Client: The target is a response regulator transcription factor from Mucilaginibacter, possibly just one domain of it.

Target sequence: MGKHIVLIEDEADILDSTTLLLEHAGFRVSGFKAFTTLEEIVALQPDCFLLDENLPGISGHIMCILFKSKPPTKDIPVVLISANPAIKQMAAIGEADAYVGKPFEIRELIDVLTRVMV

Starting antibody Fv: VH: QVQLQQSGPRLVRPSQTLSLTCAISGDSSSTDVAMWSWIRQSPSRGLEWLGRTILQLPGVDDYAVSVKSRITVNPDTSRNQFTLQLNSVTPEDTALYYCARILLQDEEPIFYFAYWGQGTLVTVSS VL: QSALTQPASVSGSPGQSITISCTGTSSDIGRYDFVSWYQQHPDKAPKVLLYEVSKRPSGVSSRFSGSKSGNTASLTISGLQAEDQADYHCSSKQEGKQQVFGGGTKLTVL

Predicted starting complex, target first:
Amino acid sequence: MGKHIVLIEDEADILDSTTLLLEHAGFRVSGFKAFTTLEEIVALQPDCFLLDENLPGISGHIMCILFKSKPPTKDIPVVLISANPAIKQMAAIGEADAYVGKPFEIRELIDVLTRVMV
Amino acid sequence: QVQLQQSGPRLVRPSQTLSLTCAISGDSSSTDVAMWSWIRQSPSRGLEWLGRTILQLPGVDDYAVSVKSRITVNPDTSRNQFTLQLNSVTPEDTALYYCARILLQDEEPIFYFAYWGQGTLVTVSS
Amino acid sequence: QSALTQPASVSGSPGQSITISCTGTSSDIGRYDFVSWYQQHPDKAPKVLLYEVSKRPSGVSSRFSGSKSGNTASLTISGLQAEDQADYHCSSKQEGKQQVFGGGTKLTVL
Repeated sequence: MGKHIVLIEDEADILDSTTLLLEHAGFRVSGFKAFTTLEEIVALQPDCFLLDENLPGISGHIMCILFKSKPPTKDIPVVLISANPAIKQMAAIGEADAYVGKPFEIRELIDVLTRVMV
Repeated sequence: QVQLQQSGPRLVRPSQTLSLTCAISGDSSSTDVAMWSWIRQSPSRGLEWLGRTILQLPGVDDYAVSVKSRITVNPDTSRNQFTLQLNSVTPEDTALYYCARILLQDEEPIFYFAYWGQGTLVTVSS
Repeated sequence: QSALTQPASVSGSPGQSITISCTGTSSDIGRYDFVSWYQQHPDKAPKVLLYEVSKRPSGVSSRFSGSKSGNTASLTISGLQAEDQADYHCSSKQEGKQQVFGGGTKLTVL
């Protein structure tokens, strides 16, 4: 059974295309345009979070702080995606496991996701 | 400009709870995501970070290991303030207490204490 | 014992340059570029001088500069002035979301 990615990305075209490409790579993907409740997220039993940095209401690296602070999610890898050149610093603040710059090649994203989920 | 105004007692007896309040004024920052911290200073330990809260995010508080069993930092967004509670104090908790804020920005992350309260000297003594 | 090691005191004469060191570990200064320096005059709250190793907030003199190598960060004050007499504190992000401070350095201007 493939690893389960929870992908949060508010741009529908990017959400849909990234989901399709990751599913073709063998992942199971649950996609959201915005953060839902922690209880709903935990119920999905994710193996990894893939978060866009620019999300409605809260940035991805701040959401990473939330996930790393809560017992149900603190050990689940988080990967941030952003076009912002400060993404390395944002990932460090949030203690994300990795980051990927936009634009990205799908192989780059797959390699990062595979690495953090070992 | 953001201003931090502290209030609370100057004298607390051993075994009691130290409780301090930090009120935030000068803009509408109560709706922004920011890290709000308590820091204390003593001659023997220098500056010591105690803990923080993040307004707008429930349950993400983090505390220094040295005080983790005794400390709570509580946000109060309705009053634009946050509090420190330190339980079971001893004379070694005598210090100058500061509240401070890290400002988080989307475009260029800033990770330093940009704003400080005026300080509250708390003495723990019989 | 503070998590970051600073000299207890340094001194210099007006117009000279001085450097204050701040030594940590591979889990703080060696891991992150989130080193900050604070100046504290007597009876005042600390005031930030540098963040992210070497960046100056608006209004901080270019006489203050910072660098880091391995696990050691440095604050350099050039053109020393009487008003620079104060305590100086370093701070760094540490693995596990905690922040740590140095023990502080008292600068005396002779």

Consultant: Every structure and outcome here is a computed prediction, with no laboratory measurement behind it.

Client: Numbering each chain sequentially, is the heavy-chain Leu57Ile + light-chain Glu95Ser variant predicted to hold the target more tightly?

Consultant: Seemingly not; its predicted grip loosens sharply. Leu57 in CDR-H2 only grazes target Ile58 and Ile62, and light-chain Glu95 in CDR-L3 has no steady partner. The variant cannot be placed reliably, a loss these sparse contacts don't explain.

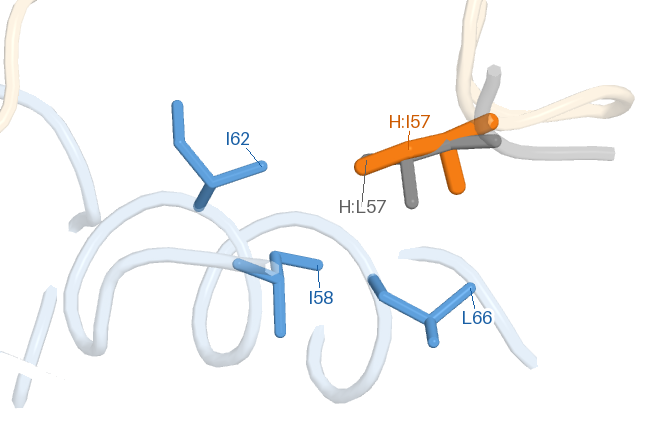
Heavy-chain Leu57Ile near target Ile58, Ile62 and Leu66, with the old side chain gray, the new one orange and target residues blue. These views use one predicted model apiece and draw its polar contacts as dashes; the description keeps to bonds found in a majority of the models.

Client: Does light-chain Tyr32Leu + Lys93Arg make the modelled association less stable?

Consultant: Yes, far less stable in the prediction. Tyr32 in CDR-L1 rests against target Ala92, while Lys93 in CDR-L3 forms a salt bridge with target Glu95. No dependable arrangement remains. Arginine keeps the charge, so its shape or the lost aromatic ring may be responsible.

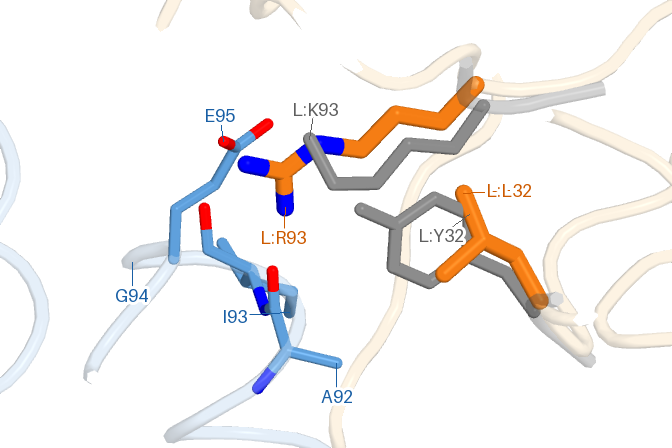
Light-chain Tyr32Leu + Lys93Arg, overlaid on the earlier pose beside target Ala92 and Glu95.

Client: Does heavy-chain Val33Tyr + Val60Ala strengthen the predicted hold?

Consultant: Yes, predicted binding strengthens, making this the running best. In CDR-H1, Val33 meets only target Ile62, whereas tyrosine also reaches Ile58, plausibly covering more hydrophobic surface. In CDR-H2, Val60 lies against target Leu66 and Ser69, while alanine just brushes Ser69. Neither mutation can be credited separately.

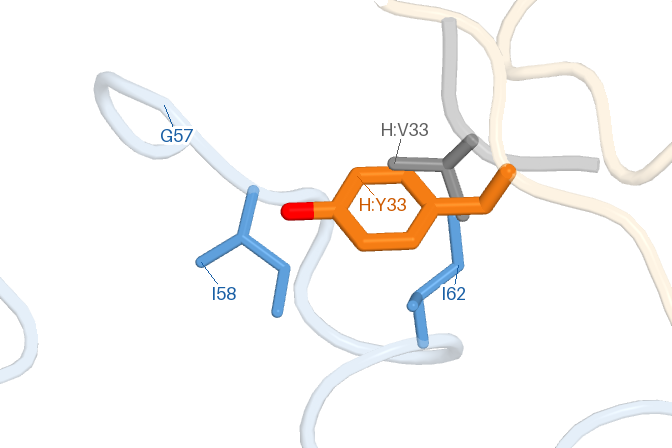
Heavy-chain Val33Tyr beside target Gly57, Ile58 and Ile62.

Client: On that background, is light-chain Lys93Ser + Lys97Gly expected to grip more tightly?

Consultant: Seemingly not; the expected grip is much looser. Lys93 pairs with target Glu95, and Lys97 touches that glutamate while hydrogen-bonding to the backbone of target Lys68. Without both lysines, the antibody has no convincing placement, perhaps because the glutamate loses its countercharge.

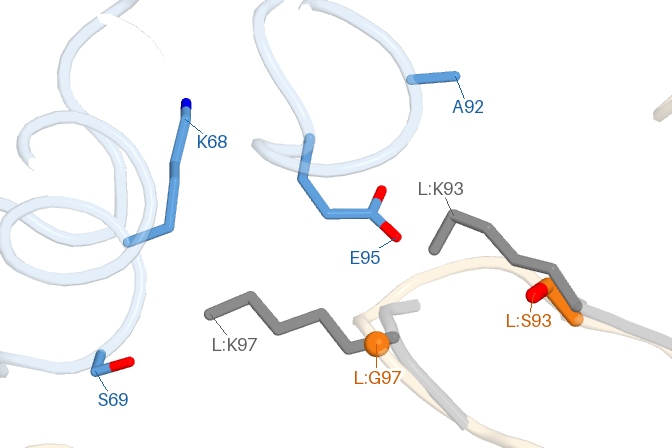
Light-chain Lys93Ser + Lys97Gly, overlaid on the earlier pose near target Lys68 and Glu95.

Client: Does light-chain Lys93His alone destabilize the modelled association?

Consultant: Yes, modelled stability falls steeply, and the new contacts cannot be trusted. Histidine is shorter than lysine and mostly uncharged at neutral pH, so it probably cannot maintain the salt bridge to target Glu95. This trial isolates position 93 as sensitive.

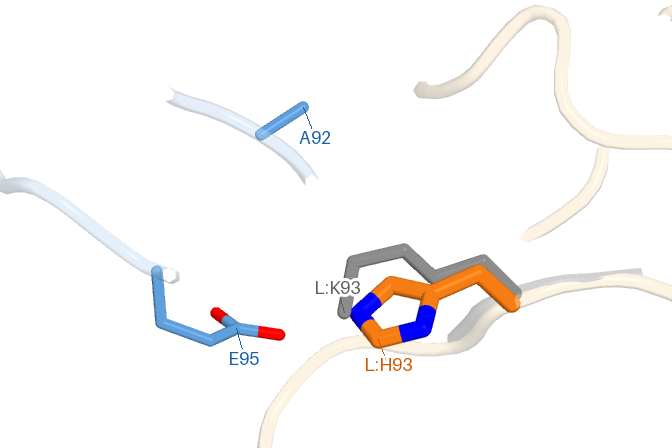
Light-chain Lys93His, overlaid on the earlier pose near target Ala92 and Glu95.

Client: Does heavy-chain Gly59Tyr + Leu104Tyr strengthen computed binding?

Consultant: No, computed binding gets far weaker. Gly59 in CDR-H2 skims target Ser69 and Lys70, and Leu104 in CDR-H3 skims target Ile62, Ile65 and Ile93. With the tyrosines, no clear binding mode emerges; either ring may be too bulky.

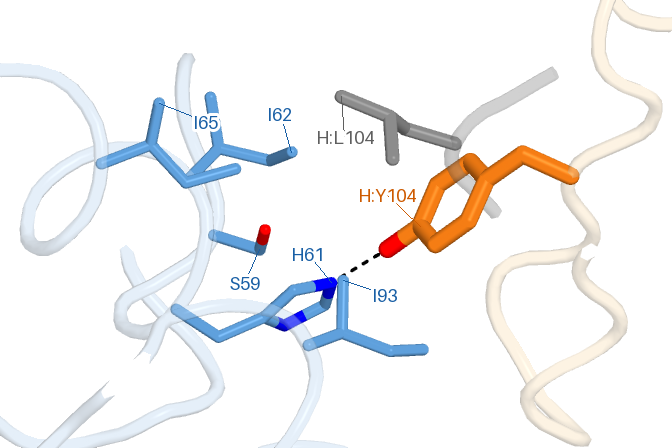
Heavy-chain Leu104Tyr among target His61, Ile62, Ile65 and Ile93.

Client: Is the heavy-chain Gly59Lys variant predicted to hold on more tightly?

Consultant: Seemingly not; its predicted grip slackens greatly, leaving its position uncertain. Lysine could repel nearby target Lys70. A need for glycine's small size or backbone freedom would also fit, and would cover the tyrosine variant too.

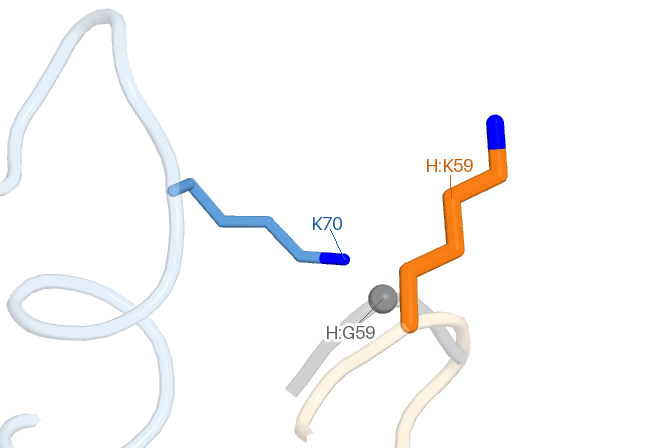
Heavy-chain Gly59Lys beside target Lys70.

Client: Does heavy-chain Ala60Glu make the computed association less stable?

Consultant: Yes, it is computed to be much less stable. Alanine's light touch on target Ser69 gives way to an unresolved interface. A longer, charged side chain may be hard to accommodate near hydrophobic target Leu66.

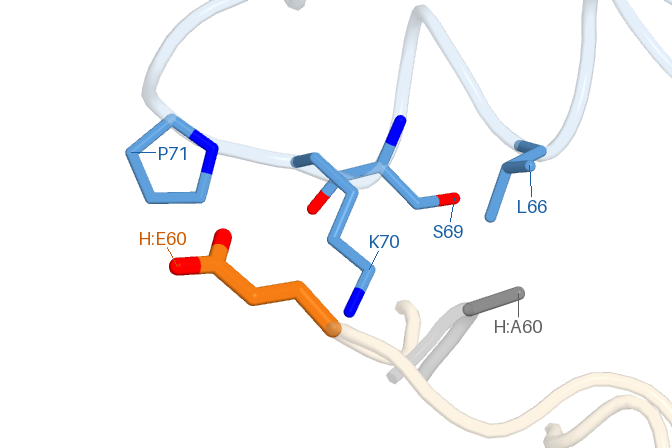
Heavy-chain Ala60Glu, overlaid on the earlier pose near target Leu66, Ser69 and Lys70.

Client: Does heavy-chain Met35Phe + light-chain Lys93Ala strengthen the predicted hold?

Consultant: No, predicted binding weakens drastically. Met35 in CDR-H1 just reaches target Ile65, and the variant's placement is too uncertain to show what phenylalanine does. Alanine cannot form Lys93's salt bridge to target Glu95, which alone could account for the loss.

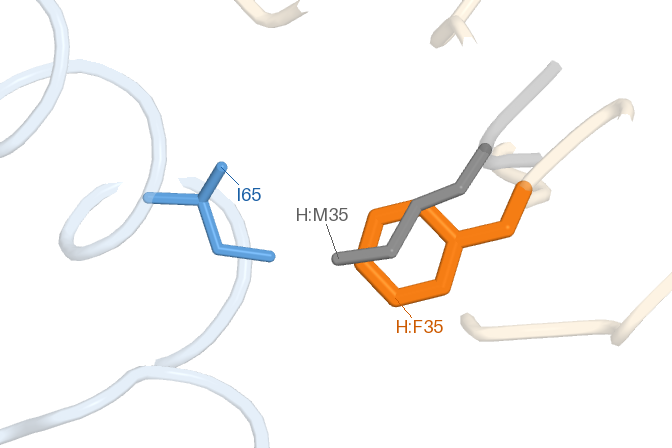
Heavy-chain Met35Phe beside target Ile65.

Client: Is heavy-chain Leu104Gln + light-chain Lys97Gly expected to grip more tightly?

Consultant: Seemingly not; the expected grip stays similar, so the pair is not kept. Gln104 trades glancing hydrophobic contacts for a hydrogen bond to target His61. Gly97 gives up target Lys68 but bonds through its backbone to target Glu95. Elsewhere, heavy-chain Glu107 gains a backbone hydrogen bond to target Asn84, while heavy-chain Asp106 loses its bond to target Ser59. These exchanges may cancel out.

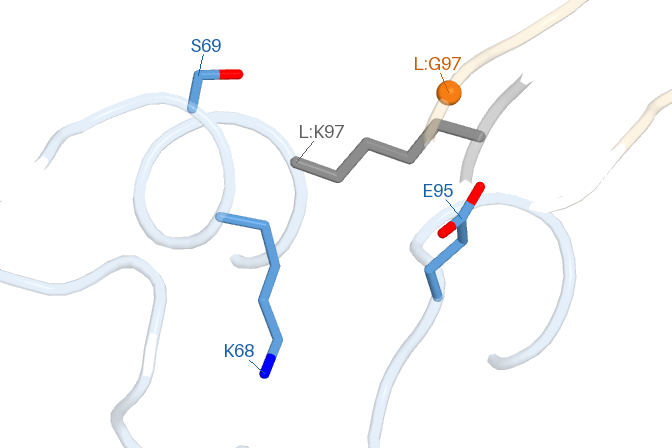
Light-chain Lys97Gly near target Lys68, Ser69 and Glu95.

Client: Does heavy-chain Tyr33Ile + Ala60Lys destabilize the modelled association?

Consultant: Yes, modelled stability drops severely, with no trustworthy fit remaining. Isoleucine lacks the ring spanning target Ile58 and Ile62, and lysine puts a long, charged side chain where alanine brushes target Ser69. Either could hurt, and the latter echoes the glutamate trial.

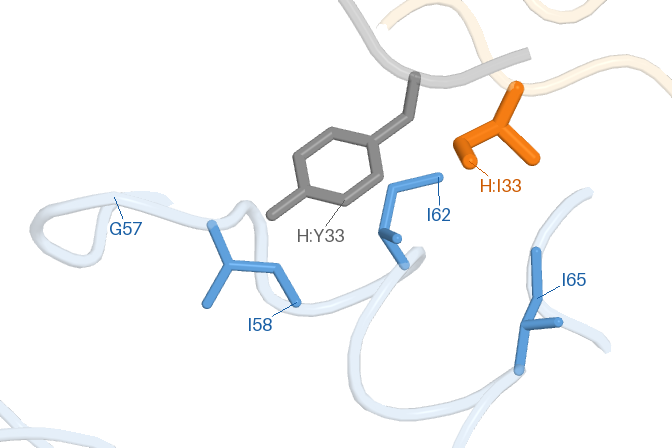
Heavy-chain Tyr33Ile near target Ile58, Ile62 and Ile65.

Client: Does light-chain Gln94Ala + Lys97Gly strengthen computed binding?

Consultant: Yes, computed binding strengthens, and both mutations join the running best. Gln94 has no lasting contact, whereas alanine grazes target Glu95. Gly97 again exchanges lysine's contacts for a backbone hydrogen bond to that glutamate. Light-chain Lys93 now nestles against target Ile93 and Glu95, and heavy-chain Pro109 against target Met90, though heavy-chain Pro58 loses its backbone bond to target Lys70. Smaller side chains may let CDR-L3 settle better, but neither mutation is tested alone.

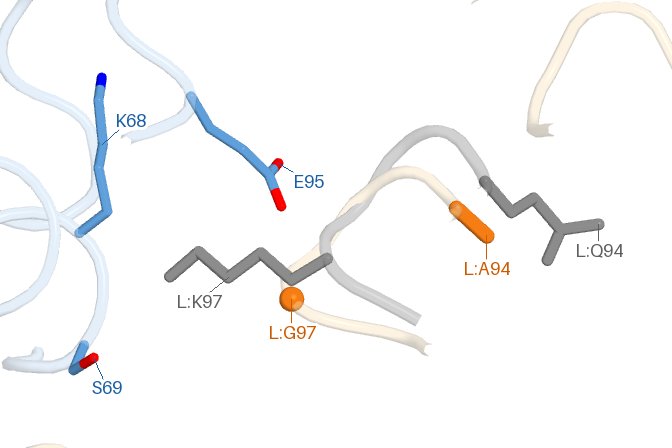
Light-chain Gln94Ala + Lys97Gly near target Lys68, Ser69 and Glu95.

Client: Is heavy-chain Met35Phe by itself predicted to tighten the hold?

Consultant: Seemingly yes; the predicted hold tightens, and this becomes the running best. Phenylalanine presses against target Ile65, which methionine only skims, suggesting that a broad, rigid ring suits this hydrophobic helix face. Heavy-chain Pro109 gains contact with target Ile93, while light-chain Glu52 loses a hydrogen bond to target Gln89. The earlier loss with this mutation therefore probably stems from its partner, light-chain Lys93Ala.

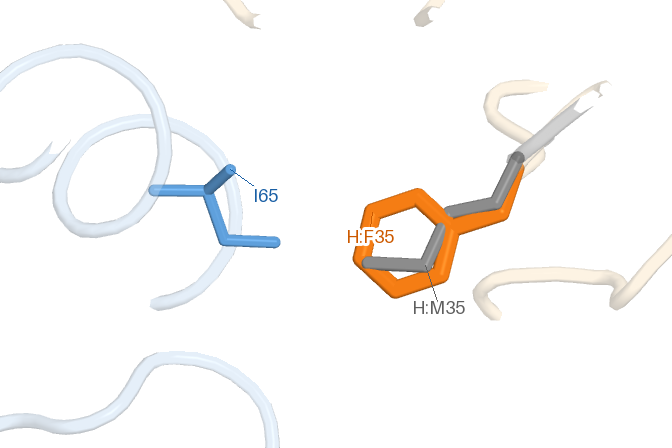
Heavy-chain Met35Phe next to target Ile65.

Client: Does heavy-chain Asp106Gly + light-chain Lys93Ser make the modelled association less stable?

Consultant: Yes, far less stable by prediction. Asp106 in CDR-H3 makes only faint contacts, including target Ser59, His61 and Asn84, while Lys93 supplies packing and the salt bridge to target Glu95. The variant finds no credible position. The missing lysine is the likelier cause, though glycine might also loosen CDR-H3.

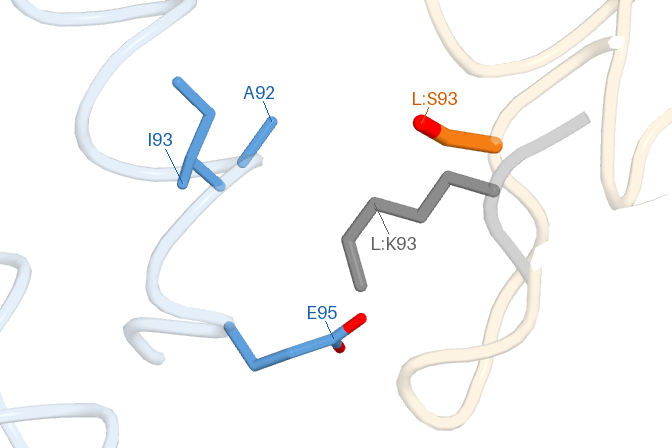
Light-chain Lys93Ser near target Ala92, Ile93 and Glu95.

Client: Does heavy-chain Pro109Leu + light-chain Gly97Ala strengthen the predicted hold?

Consultant: No, predicted binding gets weaker. Leucine in CDR-H3 keeps proline's contacts with target Gln89 and Ile93 but swaps Ala86 for Met90. Alanine leans on target Glu95 without glycine's backbone hydrogen bond. Some contacts form elsewhere, but heavy-chain Tyr33 loses a hydrogen bond to the backbone of target Gly57, and heavy-chain Leu57 and Ala60 lose packing against target Ile58 and Leu66, respectively. Either mutation may shift how the antibody sits.

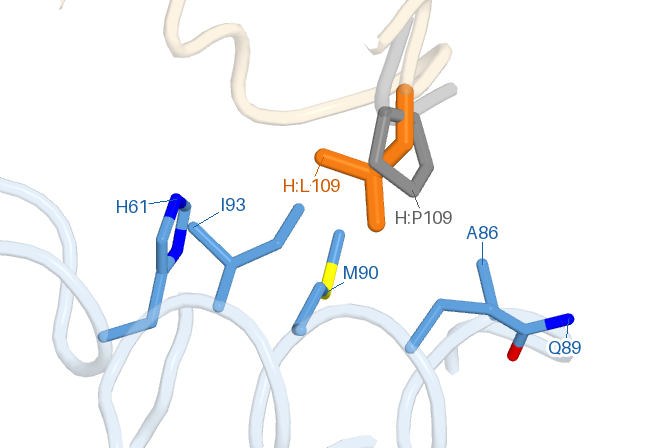
Heavy-chain Pro109Leu among target Ala86, Gln89, Met90 and Ile93.

Client: Which design ranks highest overall?

Consultant: The one carrying heavy-chain Val33Tyr + Met35Phe + Val60Ala and light-chain Gln94Ala + Lys97Gly. It is predicted to bind far better than the start, with a confidently modelled interface.

Its sequence: VH: QVQLQQSGPRLVRPSQTLSLTCAISGDSSSTDYAFWSWIRQSPSRGLEWLGRTILQLPGADDYAVSVKSRITVNPDTSRNQFTLQLNSVTPEDTALYYCARILLQDEEPIFYFAYWGQGTLVTVSS VL: QSALTQPASVSGSPGQSITISCTGTSSDIGRYDFVSWYQQHPDKAPKVLLYEVSKRPSGVSSRFSGSKSGNTASLTISGLQAEDQADYHCSSKAEGGQQVFGGGTKLTVL

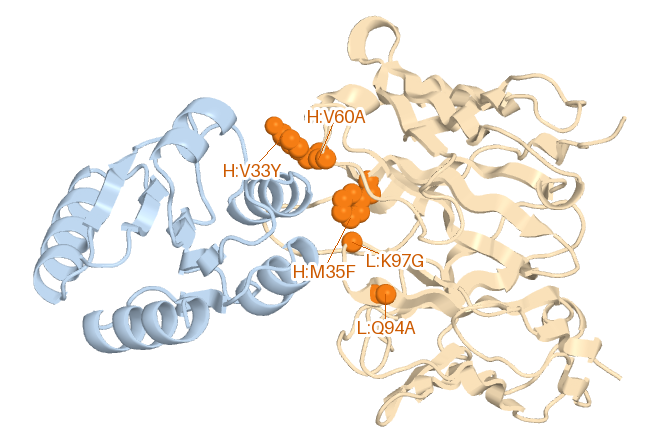
The whole final complex, with the target pale blue, the antibody pale orange and side chains that differ from the start as orange spheres.

Client: What does this target want from a binder?

Consultant: The predictions favor aromatic rings at heavy-chain 33 and 35 against target Ile58, Ile62 and Ile65, supported by heavy-chain Leu57, Ala60 and Leu104. A second patch, around target Gln89, Ala92 and Ile93, is covered by heavy-chain Pro109 and Phe111 and light-chain Tyr32 and Phe34, though none of these is varied alone. At target Glu95, the predictions favor lysine at light-chain 93, with small residues at 94 and 97 and backbone hydrogen bonds from light-chain Gly96 and Gly97.

They disfavor large side chains at heavy-chain 59, long charged ones at heavy-chain 60 and, most consistently, replacing light-chain Lys93: every variant lacking it is predicted to bind far more weakly.